Designing a nanobody against a cupredoxin

The target is a cupredoxin family copper-binding protein from the Terrabacteria group, possibly one domain of a larger chain. Its site for this nanobody is made mostly of loops.

Target sequence: MVLLAGCRAPAPTPTPQPSPTATLAPTPGPSPTAAPTSPPTPAPSAQQVSIEGFAFSPQTITVARGTTVVLTNKDAVPHTVTSDDSVFDSGSLAQGATYSYIFDQSGTFTYYCAFHPYMKGTVIVQ

Starting nanobody: QVQLVESGGGLVQAGGSLRLSCAASGSGIIILPMGWYRQAPGKQRELVAAIISSGRTYYADSVKGRFTISRDNAKNTVYLQMNSLKPGDTAVYYCNLEVLVNGRYGRYWGQGTQVTVSS

This is the structural model for those sequences.
């Protein structure tokens, strides 16, 4: 059975997942694209951010355009990844849940946890 | 079941001090962040101060240096010491408590206590 087949409607457009009912579903695996002319580099760049101890770690990251940022809630309490300018919002992330967002516009993007507004993070996209 | 009891509000002249308390009771609870929020008429509720289980504290910029949050773990009580009060500190102050009860998350709010700072 083809798991990737259109058993599902396409993923929501720019918001990776509308609600954190997501099990720990990964983004699609590495692209099956044939080797490009450049060295073998992971086509999707991924940057990990841990949500733990009521903090985003690292608190500030700098990434290239097109980088996927994957945030994982390691706390026993729920958290959100909510952008200050309404560009992205994970909704409630239970323990172990992940949220992924692809940053393909340069700029500085700040975010916080809506349940704990003192939890703040920053993504600088170059 | 978690119960919250807030106390310590009232009317005070500018420059004065008040100490708010919020005591949590209940069996089998693990208390995580504790905090104080406030809401002035016509404004959104805002964080004033928080203390998480590690003891790390957070303060709104408007209260830094004047307010101190602390907790007494033996009494499951959070305190907000408010010094050098200004009329702009007038609001209803709400205690907030986040707990795990047998691994189940709950967030609890007090009923609010009025703080009025007269000039």
């Amino acid at each position: 059975m083809v798991l990737l087949a259109g058993c599902r409607a396409p993923a929501p457009t720019p918001t990776p997942q509308p609600s954190p009912t997501a099990t720990l579903a990964p983004t699609p695996g590495p692209s099956p694209t044939a080797a490009p002319t450049s060295p073998p580099t992971p086509a999707p760049s991924a940057q990990q951010v841990s949500i733990e101890g009521f903090a985003f770690s690292p608190q500030t990251i700098t990434v290239a355009r097109g980088t996927t940022v994957v945030l994982t809630n390691k706390d026993a309490v729920p958290h959100t990844v909510t952008s200050d300018d309404s560009v992205f919002d994970s909704g409630s992330l239970a323990q172990g849940a992940t949220y992924s967002y692809i940053f393909d516009q340069s700029g500085t993007f700040t975010y916080y946890c809506a349940f704990h507004p003192y939890m703040k993070g920053t993504v600088i996209v170059q | 079941q978690v119960q919250l009891v807030e106390s310590g509000g009232g009317l005070v002249q500018a420059g004065g001090s008040l100490r708010l308390s919020c005591a949590a009771s209940g069996s089998g609870i693990i208390i995580l962040p504790m905090g104080w929020y406030r809401q002035a008429p016509g404004k959104q509720r805002e964080l004033v101060a928080a203390i998480i289980s590690s003891g790390r504290t957070y303060y709104a910029d408007s209260v830094k240096g004047r307010f101190t949050i602390s907790r007494d773990n033996a009494k499951n009580t959070v305190y907000l010491q408010m010094n050098s009060l200004k009329p702009g500190d007038t609001a209803v102050y709400y205690c907030n408590l986040e707990v795990l009860v047998n691994g189940r998350y709950g967030r609890y709010w007090g009923q609010g206590t009025q703080v009025t700072v007269s000039s």

The site comprises target residues G53 to A55, A76 to P78, and F115 to Y118. Numbering runs sequentially along each chain and follows no antibody scheme. All structures and outcomes here are computed rather than measured, so they may be mistaken. Each design is compared with the parent, the best design up to that point.

Problem: What happens when the nanobody takes P33Q in CDR1 and I52V in CDR2?

Solution: The design ranks better and becomes the parent. Both positions touch target F54 before and after, while Q33 adds a hydrogen bond to target Y118, which a proline side chain cannot make. The pose shifts, and binder Y58 gains a hydrogen bond to the F54 backbone. These polar contacts may help, but neither edit can be credited alone.

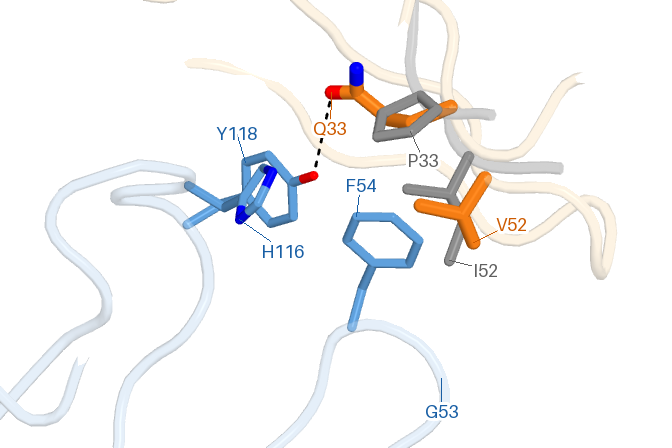
P33Q and I52V near target G53, F54, H116 and Y118, with old side chains gray, new ones orange and target residues blue. The close-ups each come from a single predicted structure, whose polar contacts are dashed; the description keeps to bonds found in a majority of the models.

Problem: How does L32K, next door in CDR1, fare?

Solution: Computed binding goes up, and the edit is kept. L32 touches target V77, whereas K32 reaches both V77 and F54. Lysine has a long hydrocarbon stem beneath its charge, which may let it span the two nonpolar side chains.

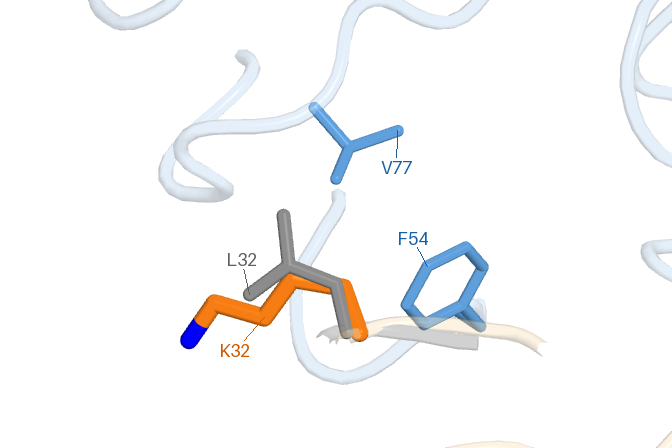
L32K beside target F54 and V77.

Problem: What does Y105N do in CDR3?

Solution: It ranks far worse, so the parent stays. Y105 lies against target V77 and P78, a natural setting for an aromatic ring. With the small, polar asparagine, the nanobody cannot be placed reliably, perhaps because that packing is lost.

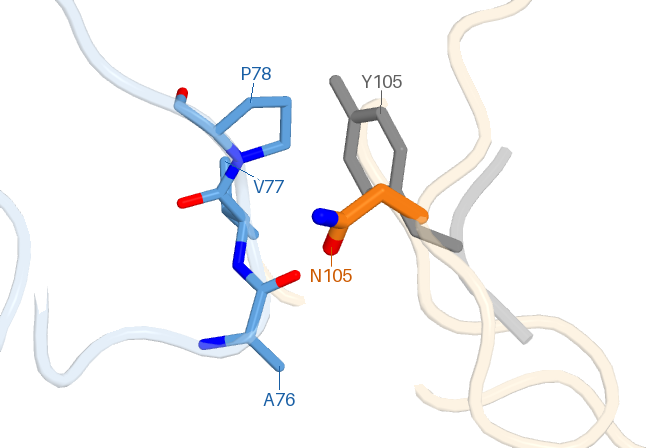
Y105N on the parent's pose, near target A76, V77 and P78.

Problem: Back in CDR1, what follows from Q33G?

Solution: The edit is predicted to be deleterious and is dropped. In this parent Q33 rests on target F54. Glycine holds no lasting contact and the pose shifts, suggesting that a side chain here helps seat the loop.

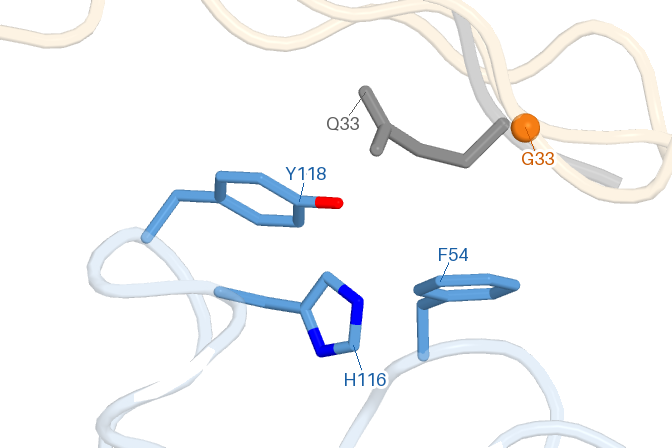
Q33G with target F54, H116 and Y118.

Problem: E98D shortens an acidic CDR3 side chain by one carbon. What is the effect?

Solution: The design is superior by the score and is carried forward. D98 keeps the glutamate's hydrogen bond and packing with target H116 and adds contact with target V77. Binder R107 also gains packing against target F115 and a hydrogen bond to H116. The shorter acid may let CDR3 settle closer.

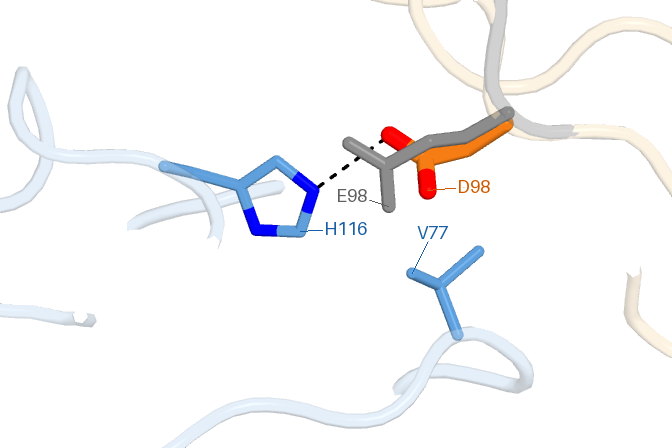
E98D beside target V77 and H116, with the old binder superimposed on the new pose.

Problem: How does this parent respond to Y105T in CDR3?

Solution: Computed binding goes down sharply, and the edit is set aside. No dependable pose emerges. Threonine presumably cannot replace the ring's contact with target V77 and P78, at least in this parent.

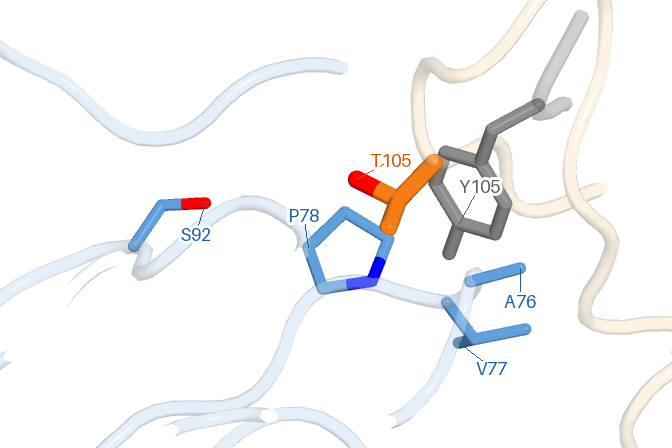
Y105T on the parent's pose, near target A76, V77, P78 and S92.

Problem: What if K32L in CDR1 comes together with Y105T and R107Y in CDR3?

Solution: This design ranks better, and all three edits enter the parent. The pose shifts. The restored L32 touches target F54 but not V77, and T105 sits against target A76 and V77, where tyrosine covered V77 and P78. Y107 retains packing on target F115 without arginine's hydrogen bonds to that residue's backbone and to H116. Binder D98 stops packing against H116, and binder L100 leaves A76.

With so many losses, the contacts do not readily explain the gain. The lesson is about context: Y105T, strongly deleterious alone in the prediction, can belong to a favorable combination.

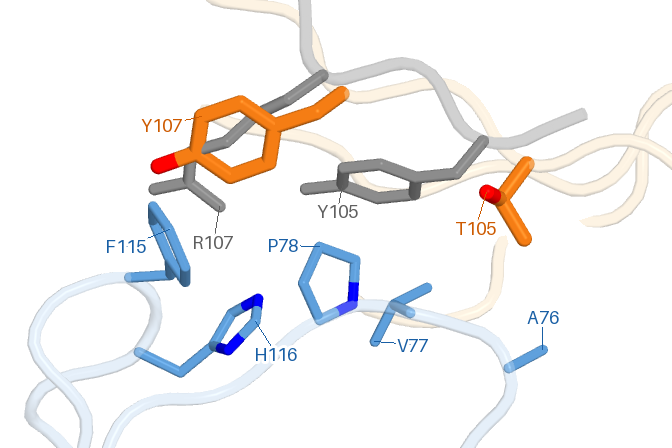
R107Y and Y105T with target A76, V77, P78, F115 and H116.

Problem: What comes of pairing V52M in CDR2 with Y107K in CDR3?

Solution: The pair is far inferior by the score and is discarded. M52 touches target F54 and Y118 just as valine does, but K107 only grazes target F115 and H116, where tyrosine lies against F115. Binder Y37 loses target P117, although binder R56 gains a hydrogen bond to the F54 backbone. Lost aromatic packing is a plausible cause, but methionine's extra length could also matter.

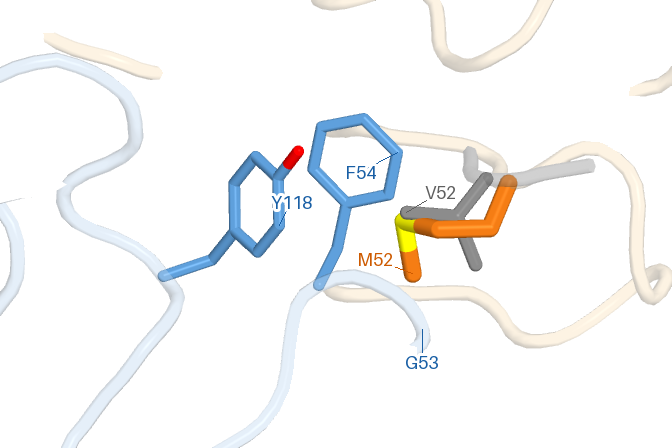
V52M near target G53, F54 and Y118.

Problem: D98R reverses a charge in CDR3. How does it rank?

Solution: It ranks far worse, and D98 stays. Aspartate touches target V77 and hydrogen bonds to target H116. In a different pose, arginine instead forms a salt bridge with target D84, leans on Y112 and hydrogen bonds to the P117 backbone. Attractive as these contacts look, they apparently do not make up for the original arrangement.

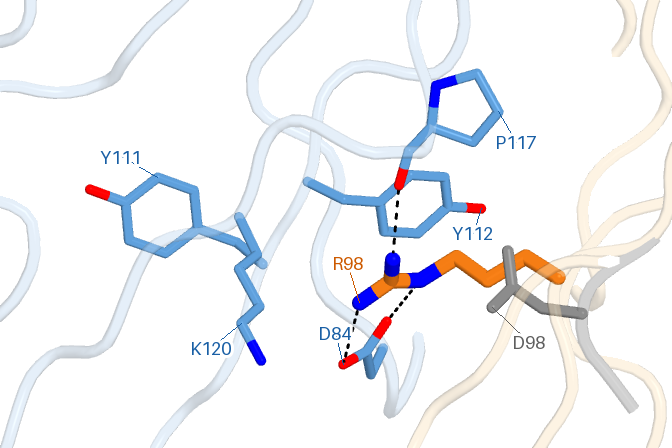
D98R near target D84, Y112 and P117, with the old binder superimposed on the new pose.

Problem: And if D98R is accompanied by Y107S in the same loop?

Solution: Computed binding again falls steeply, leaving the parent unchanged. The pose differs, and R98 trades target V77 and H116 for D84, Y112 and P117, this time close to the like charge of target K120. S107 gives up target F115 and scarcely reaches P117. Repulsion and lost packing may both contribute.

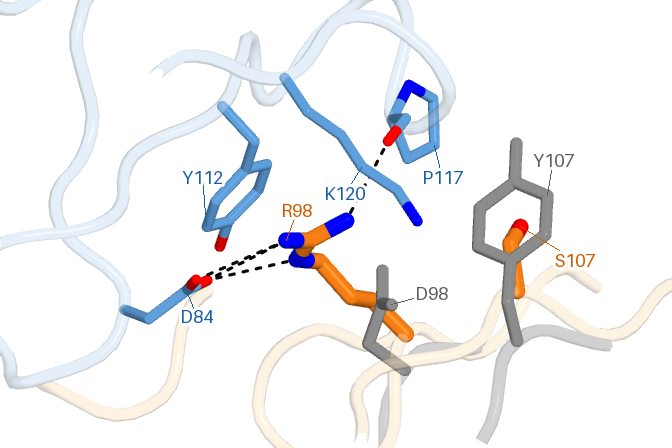
D98R and Y107S near target D84, Y112, P117 and K120, with the old binder superimposed on the new pose.

Problem: What about D98E, which restores the starting residue?

Solution: It is predicted to be strongly deleterious and is not kept. E98 has the same contact with target V77 and hydrogen bond to H116, but the pose shifts. Those contacts do not explain the size of the drop, though both comparisons of these acids favor the shorter one.

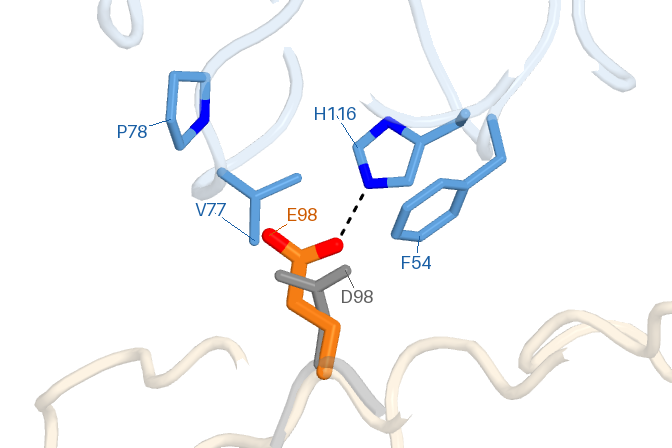
D98E near target F54, V77, P78 and H116, with the old binder superimposed on the new pose.

Problem: Turning to CDR2, what does A50M do?

Solution: The design ranks far worse, so alanine remains. A50 meets target Y118, as do binder L47, V52 and Y58. Methionine yields no trustworthy pose, possibly because it crowds the space that the target's ring occupies.

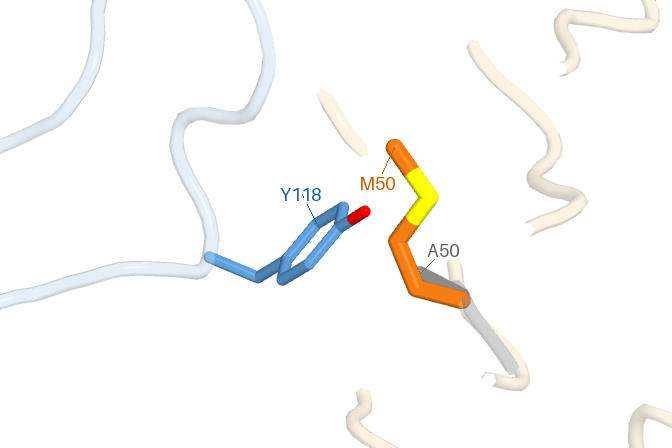
A50M on the parent's pose, beside target Y118.

Problem: How do R56N and Y58W in CDR2 fare alongside D98T in CDR3?

Solution: They are far inferior by the score, and none is retained. In the parent, R56 hydrogen bonds to the target G53 backbone, Y58 touches target Y118, and D98 engages target V77 and H116. The edited nanobody has no reliable placement, and the loss cannot be assigned to any one edit.

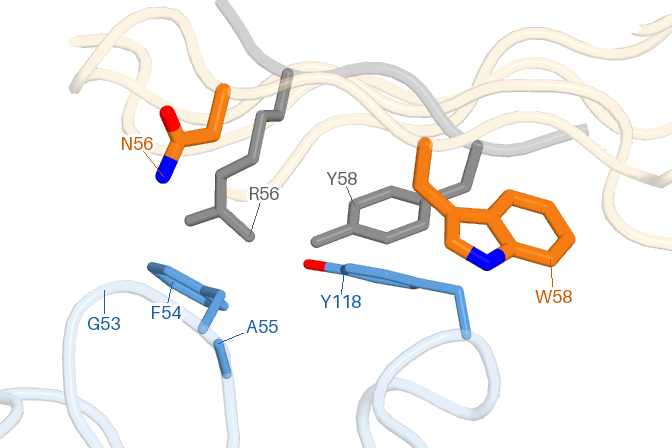
Y58W and R56N with target G53, F54, A55 and Y118.

Problem: What is the result of Y58H in CDR2 with Y107G in CDR3?

Solution: Computed binding goes down, and the parent stands. H58 still lies against target Y118, but G107 loses target F115 and finds no steady partner. The pose shifts, with binder R56 gaining a hydrogen bond to the target F54 backbone. The missing ring at 107 is a likely factor, though Y58H may share responsibility.

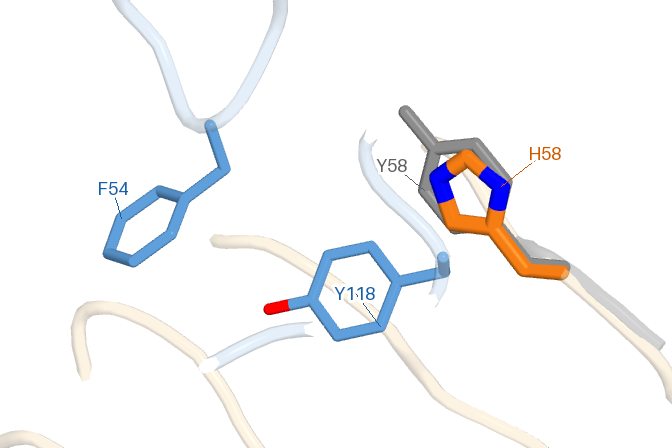
Y58H beside target F54 and Y118.

Problem: D98L puts a nonpolar side chain in CDR3. What happens?

Solution: It ranks far worse and is dropped. No convincing pose is found. Leucine could in principle suit target V77, but its side chain cannot reproduce aspartate's hydrogen bond to target H116.

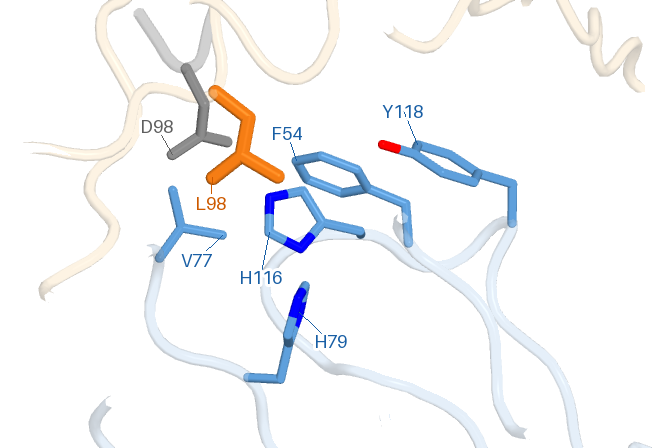
D98L on the parent's pose, near target F54, V77, H79, H116 and Y118.

Problem: How does D98P compare with the parent?

Solution: It too is predicted to be strongly deleterious, and D98 is retained. The placement is again uncertain. Proline removes the group that hydrogen bonds to target H116 and may also distort the CDR3 backbone.

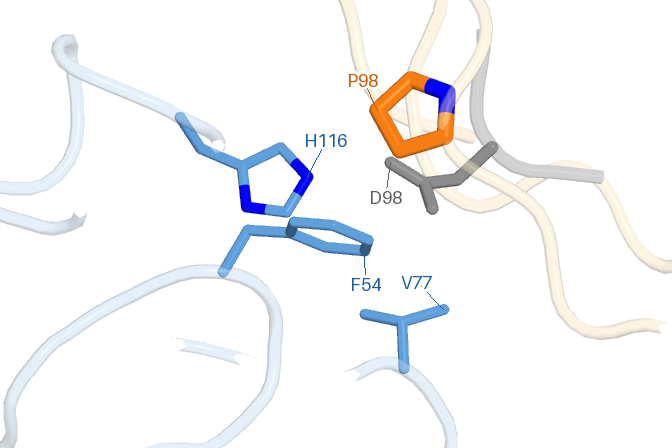
D98P on the parent's pose, near target F54, V77 and H116.

The best design overall is the parent produced by K32L, Y105T and R107Y. It ranks far better than the start and has a confidently predicted interface. Since position 32 returns to leucine, its net edits are P33Q, I52V, E98D, Y105T and R107Y.

Final nanobody: QVQLVESGGGLVQAGGSLRLSCAASGSGIIILQMGWYRQAPGKQRELVAAIVSSGRTYYADSVKGRFTISRDNAKNTVYLQMNSLKPGDTAVYYCNLDVLVNGRTGYYWGQGTQVTVSS

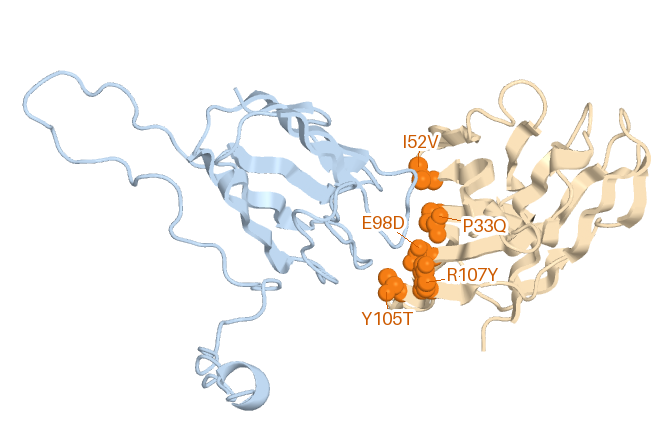
The whole final complex, with the target pale blue, the binder pale orange and side chains that differ from the start as orange spheres.

What, then, does this target want? The predictions favor nonpolar packing around its aromatic residues, supported by well-placed hydrogen bonds. Binder L32, Q33 and V52 cover target F54, while L47, a small A50, V52 and Y58 surround target Y118. The Q33 amide hydrogen bonds to Y118, binder R56 to the target G53 backbone, and framework Y37 rests on target P117.

In CDR3, the clearest predicted preference is a short acid at 98, touching target V77 and hydrogen bonding to H116. Tyrosine at 107 suits target F115, although its contribution is never isolated. Threonine at 105 fits against target A76 and V77, but is favored only in the company of L32 and Y107. The predictions argue against lengthening D98 or removing its negative charge, adding bulk at 50, putting glycine at 33, shrinking Y105 on its own, and combinations that take the ring away from 107.